The binder covered a face of its target, a DUF2141 domain-containing protein, built from β-strands and nearby loops, where aliphatic and aromatic side chains lay among charged and polar ones. The binder itself was an 84-residue minibinder that met this surface with several of its own strands and loops. Every structure and outcome described here was computed, and none rests on a binding measurement.

Target sequence: MKTIKVKVRISGGLAPVPIKVEIKNVDTREEIEYESPTSFNQDFNIESGRYTLQLFGMNPINGKTEIEVSGSFTRGPFHNAKRVTAKPFITELFYFEI

Starting binder sequence: GNTYTFEIDPDEDEFLEVEDEETGVPIYALANGEIDLFFRIGKTLYILTSDEFDRDNPTKTIILPNGVTVTATKDGDEVTVVIN

Computed backbone of the complex, before any changes:
């Protein structure tokens, strides 16, 4: 088992919908889902493998969301471990191997 | 439709990202001596891994929920993606 950390900071108000995280093993297609209505710092325990991590949500009006994915990756996360988005809709994709 | 070509470099560790201008579909290509393809529609990620291609079956076609057809063909060190 390996631990990854997903840190999400929402600025500028309350998110209109909960932020959803989906972690999918590319080979097995098994998924882990997590939702939070507010900023969070969440650990996930996963087997070694190849993964996509998707993050969905909505920013508060005139708000932004900062995202950081960390862990003992053997590859990635691509393209960057840290992201910031001020778009009304949040759709982010990470790829990593652990 | 548009055509996108991704080249496999066995020494390069890259995750390429392109958005199809006509359909708005994001295409992701993972290159590491093999090519895996990811297509995102809304919250759903459609995956074609490199092991789904072989000499006898070099072409794969998927139909995305928005009606867009994606045809991927592996030819040696290149993968060509046609989106319609």

Each variant was made from the best design up to that point, called the template, and was compared with it. The starting binder was the first template.

The first variant changed the binder's Tyr28 to Leu. The tyrosine sat in the third strand and packed against the target's Leu93. The edit was predicted to disfavor complex formation and was not kept. No reliable bound arrangement emerged, so the leucine's contacts were unknown. Leucine is hydrophobic too, which suggested that the size and shape of the tyrosine mattered more than greasiness alone.

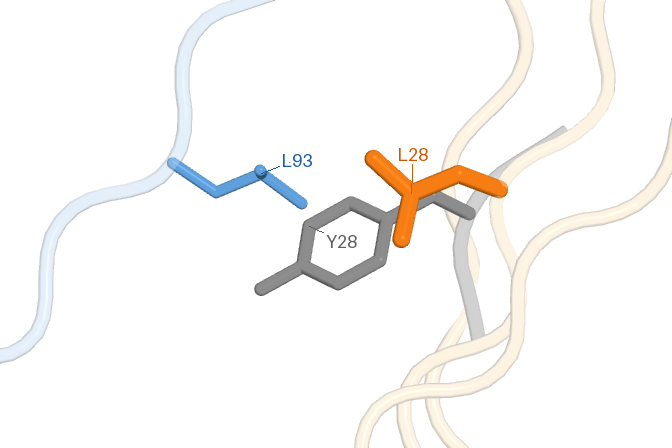
Tyr28 to Leu beside the target's Leu93, with the old side chain in gray, the new one in orange and target residues in blue. In every panel, a dashed line is a polar contact in that particular model; the text counts only contacts that most of the models share.

In the binder's second strand, Glu17, which only grazed the target's His79, was changed to Ala. This variant was flagged as probably looser than the template, and Glu17 stayed. The model could not place the variant on the target with confidence. So faint a contact did little to explain the loss, though alanine's weaker preference for β-strands may have played a part.

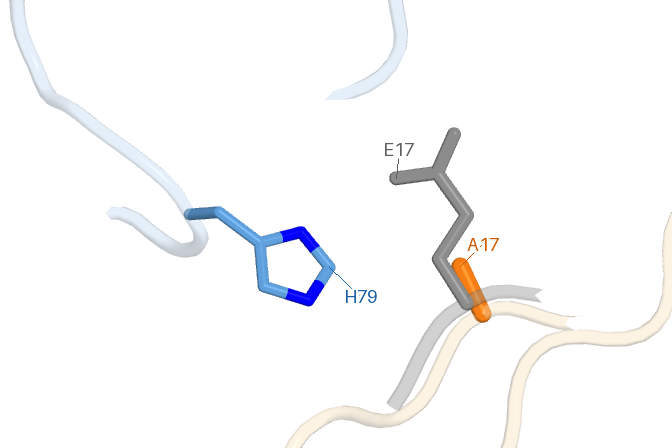
Glu17 to Ala, shown with the target's His79.

Another variant changed Tyr28 to Arg, putting a long, positively charged side chain in place of the ring that lay against the target's Leu93. Once this edit was made, the predicted interaction was undermined, and the template stood. There was no trustworthy pose from which to read new contacts. A flexible arginine probably could not reproduce the fit of the tyrosine against the leucine.

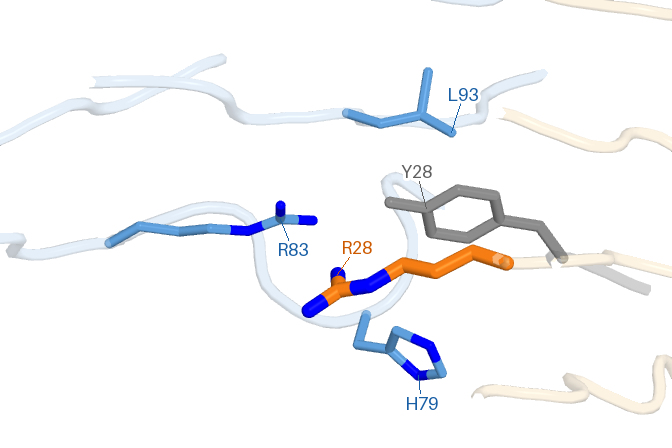
Tyr28 to Arg, laid onto the earlier design's pose, with the target's His79, Arg83 and Leu93.

Tyr28 to Asp tried a short, negatively charged side chain at the same contact with the target's Leu93. Predicted affinity decreased relative to the template, so the tyrosine remained. The binding mode was again uncertain. Aspartate offers little nonpolar surface to a leucine, and with both charges now tried, the likelier cause was the missing tyrosine rather than the sign of the charge.

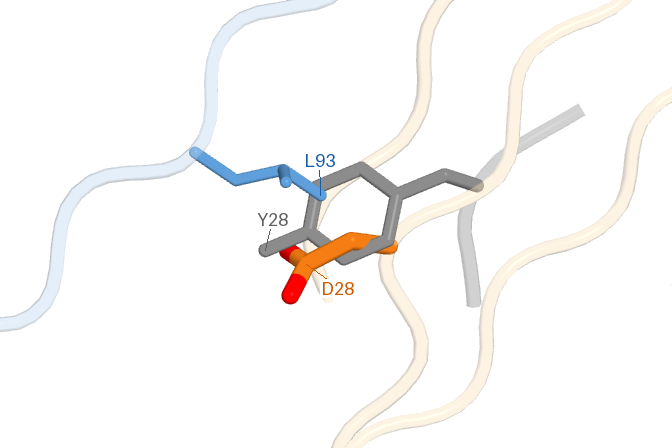
Tyr28 to Asp, shown with the target's Leu93.

Pro26 to Asn altered a position in the binder's third strand that had no steady contact with the target. The binder with this edit was predicted to outbind the template and took its place. Asn26 made no lasting contact either. Elsewhere, the binder's Arg40 began to pack on the target's Leu93, while the binder's Lys43 lost a backbone hydrogen bond to the target's Gln54. These shifts did not clearly account for the gain. Proline lacks a backbone NH and restricts the chain, so replacing it may have let the strand settle more comfortably.

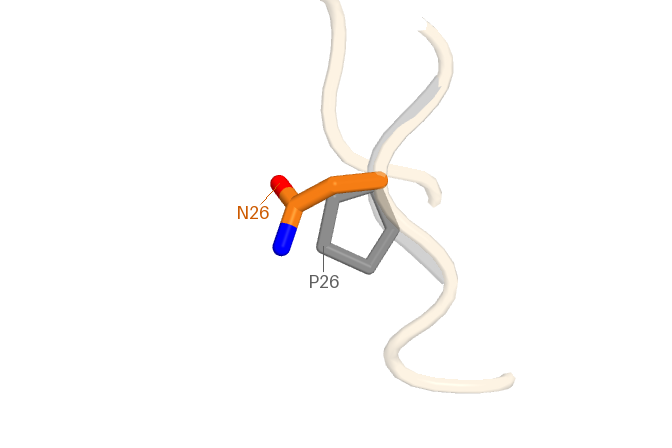
Pro26 to Asn, with no target residue near enough to be drawn.

The next variant combined Glu34 to Asp with Phe38 to Pro. Glu34 lay in a binder loop without a consistent target contact, whereas Phe38, in the fourth strand, packed on the target's Val26, Thr52 and Tyr95. The predicted effect on binding was strongly unfavorable, and both edits were dropped. No dependable complex was obtained. Proline was the natural suspect, since it removed a broad nonpolar contact and tends to disrupt strands, but neither edit was tested alone.

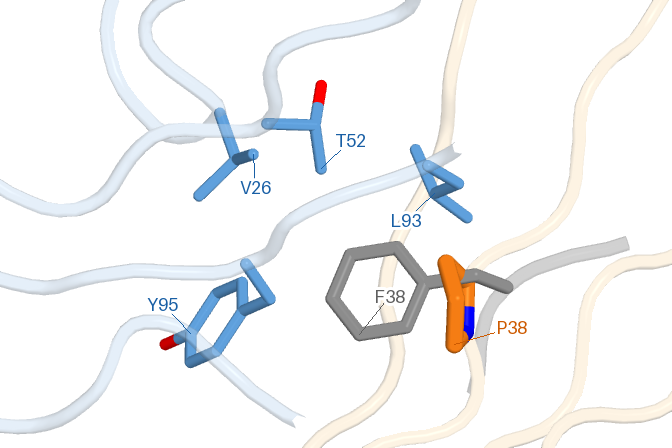
Phe38 to Pro, shown with the target's Val26, Thr52, Leu93 and Tyr95.

Ala31 to Gly and Asp36 to Ala were also made together. Ala31, in the binder's third strand, formed a backbone hydrogen bond to the target's Arg75, and Asp36, in the fourth, formed a salt bridge with the target's Arg50. In the prediction, the pair heavily disfavored complex formation and was set aside. The variant's position on the target could not be resolved. Alanine cannot form the salt bridge, and glycine may have loosened the backbone that met Arg75, but the share of each edit remained unknown.

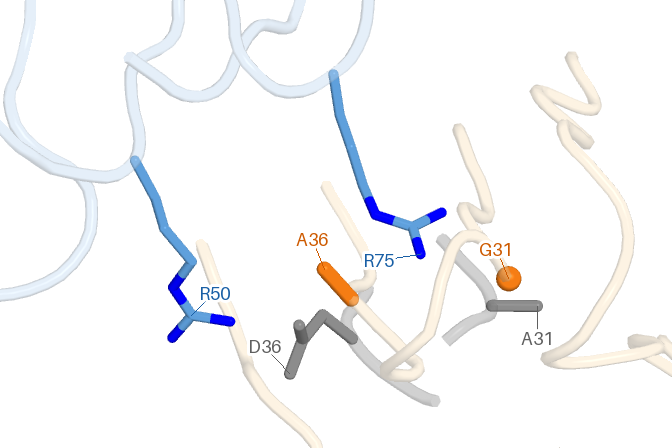
Ala31 to Gly and Asp36 to Ala, shown with the target's Arg50 and Arg75.

Phe15 to His changed a residue in the binder's second strand that packed on the target's Phe78, His79, Leu93 and Tyr95 and made a backbone hydrogen bond to His79. The variant was flagged as probably much looser than the template and went no further. It had no well-defined pose. Histidine is aromatic but smaller and far more polar than phenylalanine, and it probably made a poor partner for this largely nonpolar cluster.

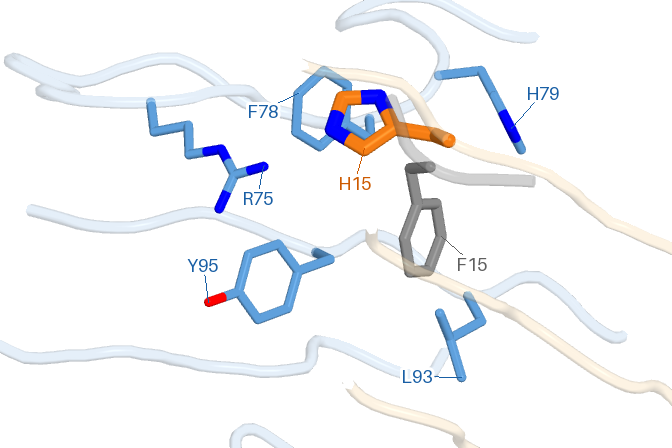
Phe15 to His, laid onto the earlier design's pose, with the target's Arg75, Phe78, His79, Leu93 and Tyr95.

Arg40 to Lys kept the positive charge at a position in the binder's fourth strand that packed on the target's Leu93. With this edit in place, the modelled interaction was strengthened, and the variant became the template. Lys40 still packed on Leu93 and added hydrogen bonds to the target's Gln54 and Thr91. Its compact amino group may have reached these polar partners more easily than the broad guanidinium of arginine, while its carbon chain continued to cover the leucine.

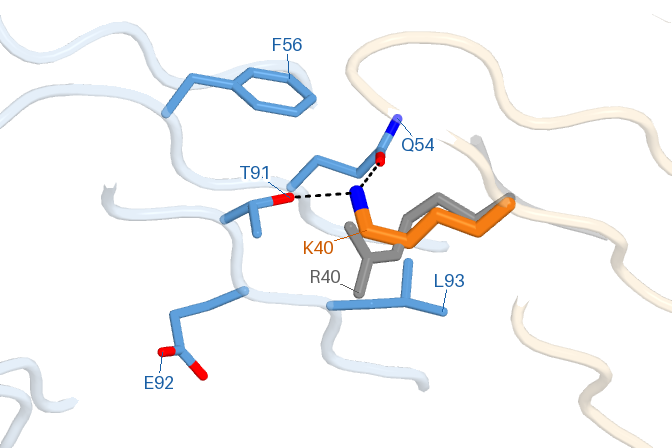
Arg40 to Lys, shown with the target's Gln54, Phe56, Thr91, Glu92 and Leu93.

Phe15 to His was then tried on the template carrying Lys40. Here the phenylalanine packed on the target's Phe78, His79 and Tyr95 and retained its backbone hydrogen bond to His79. Computed affinity fell sharply with the template as reference, so Phe15 stayed. Once more the model found no convincing way to seat the binder. The same result in both backgrounds supported the inference that this patch preferred a nonpolar ring.

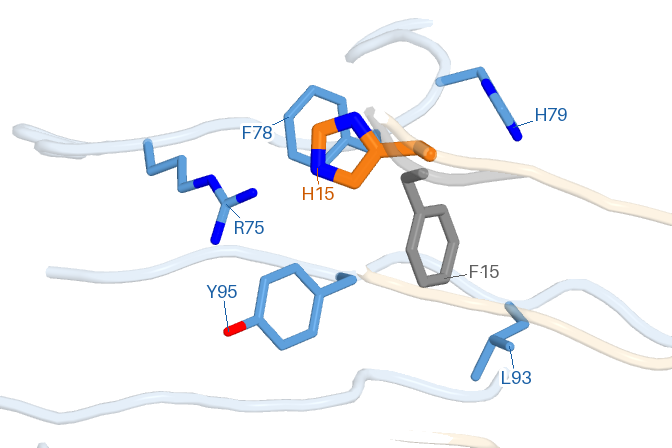
Phe15 to His, laid onto the earlier design's pose, among the target's Arg75, Phe78, His79, Leu93 and Tyr95.

Tyr28 to Trp enlarged the binder's ring that rested on the target's Leu93. The binder with tryptophan was predicted to underperform the template and was not carried forward. Trp28 packed on the target's Phe78 and Phe94 as well as Leu93. However, the binder's Phe15 lost its backbone hydrogen bond to His79 and its packing on Tyr95, and Lys40 lost its hydrogen bond to Thr91. The larger ring seemed to gain its contacts at the expense of other binder residues. Like the other replacements here, it pointed to a site that suited tyrosine's particular size and shape.

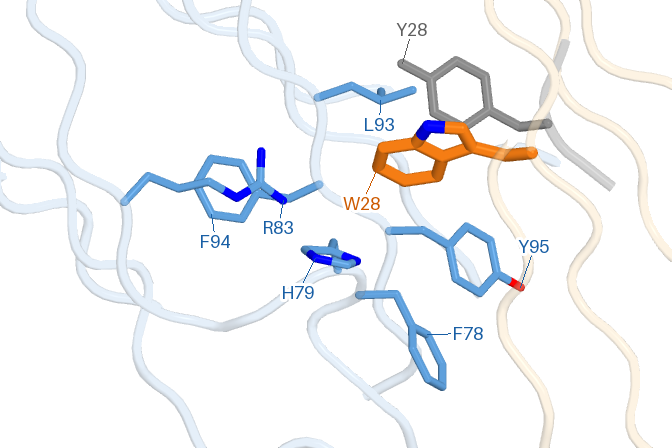
Tyr28 to Trp, shown with the target's Phe78, His79, Arg83, Leu93, Phe94 and Tyr95.

Lys43 to Phe replaced a binder loop residue that packed on the target's Phe56. The computed effect was favorable for binding, and this variant became the template. Phe43 kept the contact with Phe56, also packed on the target's Lys20, Val21, Glu22 and Gln54, and restored the backbone hydrogen bond to Gln54. Elsewhere, the binder's Lys40 lost its hydrogen bond to Thr91 and its Leu45 stopped packing on Gln54. The flat ring probably covered this surface better than lysine had, since even charged and polar side chains have nonpolar stems to pack against.

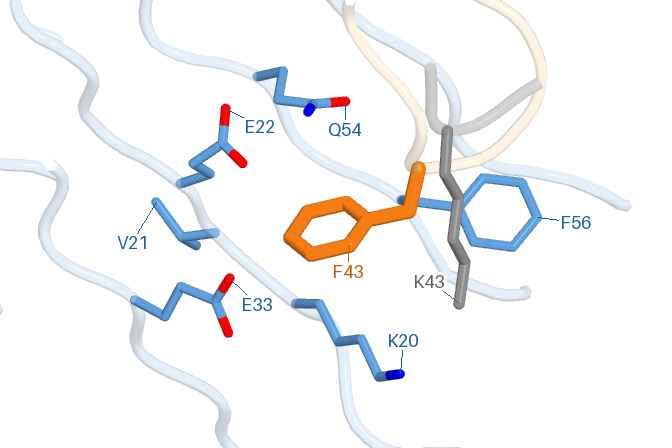
Lys43 to Phe, shown with the target's Lys20, Val21, Glu22, Glu33, Gln54 and Phe56.

Asn32 to Thr exchanged one small polar residue for another in a binder loop, where the asparagine packed on the target's Arg75. The edit likely left complex formation about unaffected, according to the prediction, and the template kept Asn32. Thr32 packed on Arg75 as well, which suggested that either side chain could supply this modest contact.

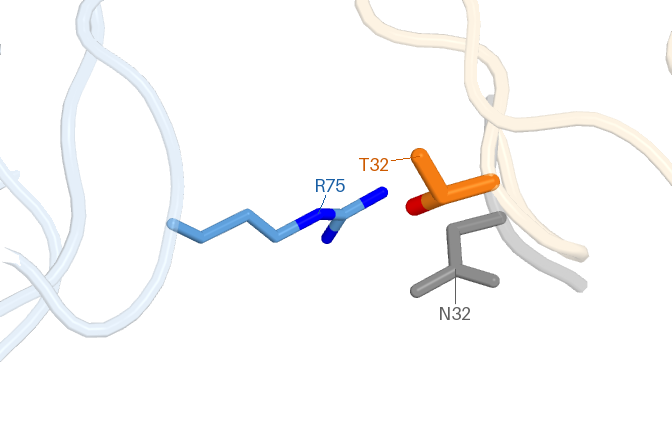
Asn32 to Thr, shown with the target's Arg75.

Leu30 to Phe was paired with Ile47 to Ser. Leu30, in the binder's third strand, packed on the target's Phe78 and Tyr95. Ile47, in the fifth, packed on the target's Lys24, Val26 and Arg29 and made a backbone hydrogen bond to Arg29. The variant was flagged as probably far looser than the template, and neither edit was retained. No credible bound structure was available to inspect. Phenylalanine may have crowded the target's aromatic residues, and serine may have left Val26 poorly covered, but the effects could not be separated.

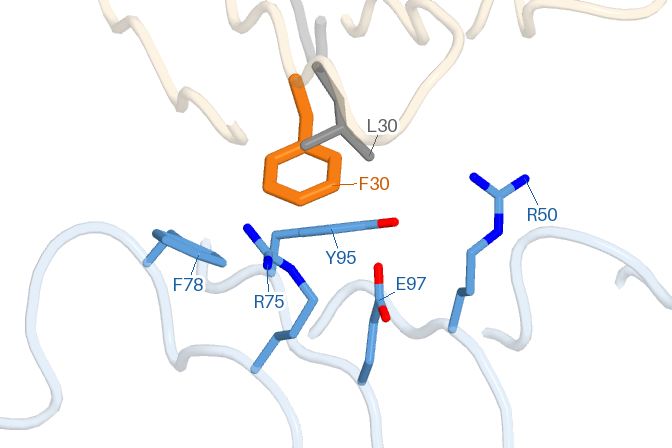
Leu30 to Phe, shown with the target's Arg50, Arg75, Phe78, Tyr95 and Glu97.

Glu52 to Arg reversed the charge of a binder loop residue that formed a salt bridge with the target's Arg29. After this edit the predicted interaction was weakened, and the glutamate was kept. Arg52 now held its positive charge close to that of Arg29. Trading an attraction for a repulsion was the most likely reason for the loss.

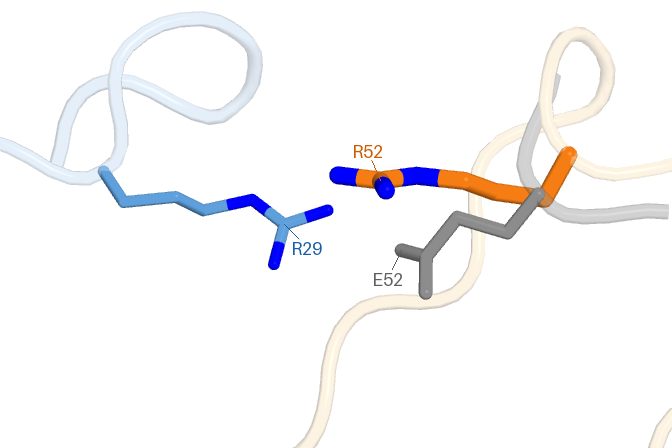
Glu52 to Arg, shown with the target's Arg29.

Leu45 to Asn was made along with Ile83 to Val. Leu45, in the binder's fifth strand, packed on the target's Thr52 and Leu93, while Ile83, in the eighth, had no persistent target contact. Predicted affinity increased over the template, and both edits were adopted. Asn45 still packed on Leu93, and it formed a hydrogen bond to Thr52 and a backbone hydrogen bond to the target's Lys24. Val83 made no steady contact. The binder's Phe15 and Lys40 regained packing on Leu93, and Asn32 lost its packing on Arg75. An amide plausibly suited the hydroxyl of Thr52 better than leucine did, although a contribution from Val83 through the binder's fold could not be excluded.

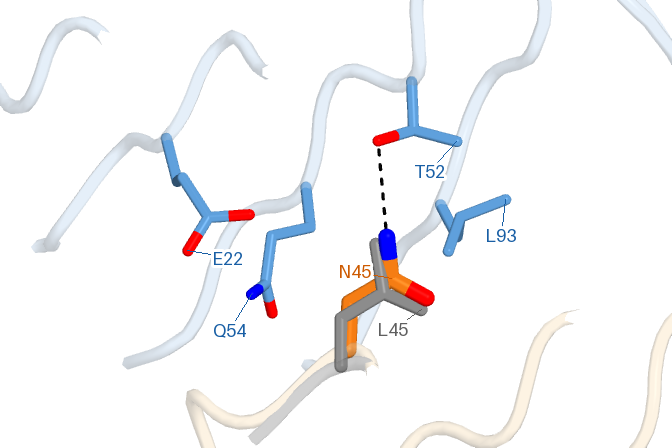
Leu45 to Asn, shown with the target's Glu22, Thr52, Gln54 and Leu93.

That variant was the best design overall. It carried Pro26 to Asn, Arg40 to Lys, Lys43 to Phe, Leu45 to Asn and Ile83 to Val, and it was predicted to bind far better than the starting binder, with a confidently modelled interface.

Final binder sequence: GNTYTFEIDPDEDEFLEVEDEETGVNIYALANGEIDLFFKIGFTNYILTSDEFDRDNPTKTIILPNGVTVTATKDGDEVTVVVN

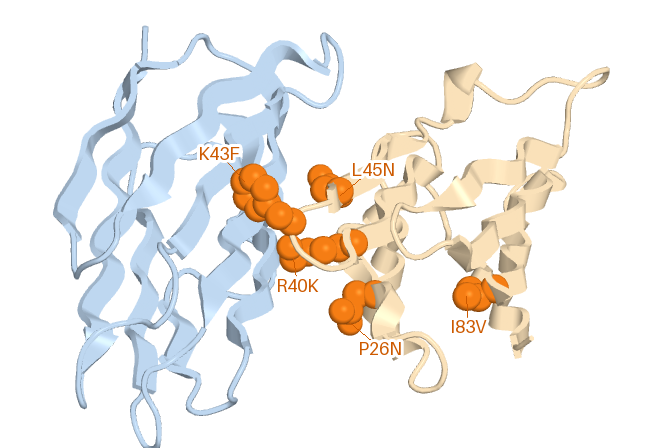
The whole final complex, with the target in pale blue, the binder in pale orange and the side chains that differ from the start as orange spheres.

Taken together, the predictions favored a binder that covered the target's Phe78, Leu93 and Tyr95 with well-fitted hydrophobic side chains. On the binder, that meant a nonpolar ring at position 15, tyrosine at 28, and another nonpolar ring at 43 to cover the target's Phe56 and its neighbors. Leu30, Phe38 and Ile47 completed the packing, the latter two against the target's Val26, though they were changed only in paired edits.

Around this packing, the predictions favored polar partners matched to the target. The binder's Lys40 hydrogen-bonded to the target's Gln54 and the backbone of Leu55, and Asn45, adopted as part of a pair, hydrogen-bonded to the target's Thr52. The binder's acidic Asp13, Asp36 and Glu52 met the target's Arg75, Arg50 and Arg29 respectively, with only Glu52 tested alone. Binder position 32 accepted asparagine or threonine, and position 26 fared better with asparagine than proline.

The predictions argued against histidine at binder position 15, alanine at 17, any of the smaller, larger or charged replacements tried for Tyr28, and a positive charge facing the target's Arg29. Less directly, they cautioned against proline in a contacting strand, removing an acid paired with a target arginine, and markedly resizing the hydrophobic side chains already packed on the target.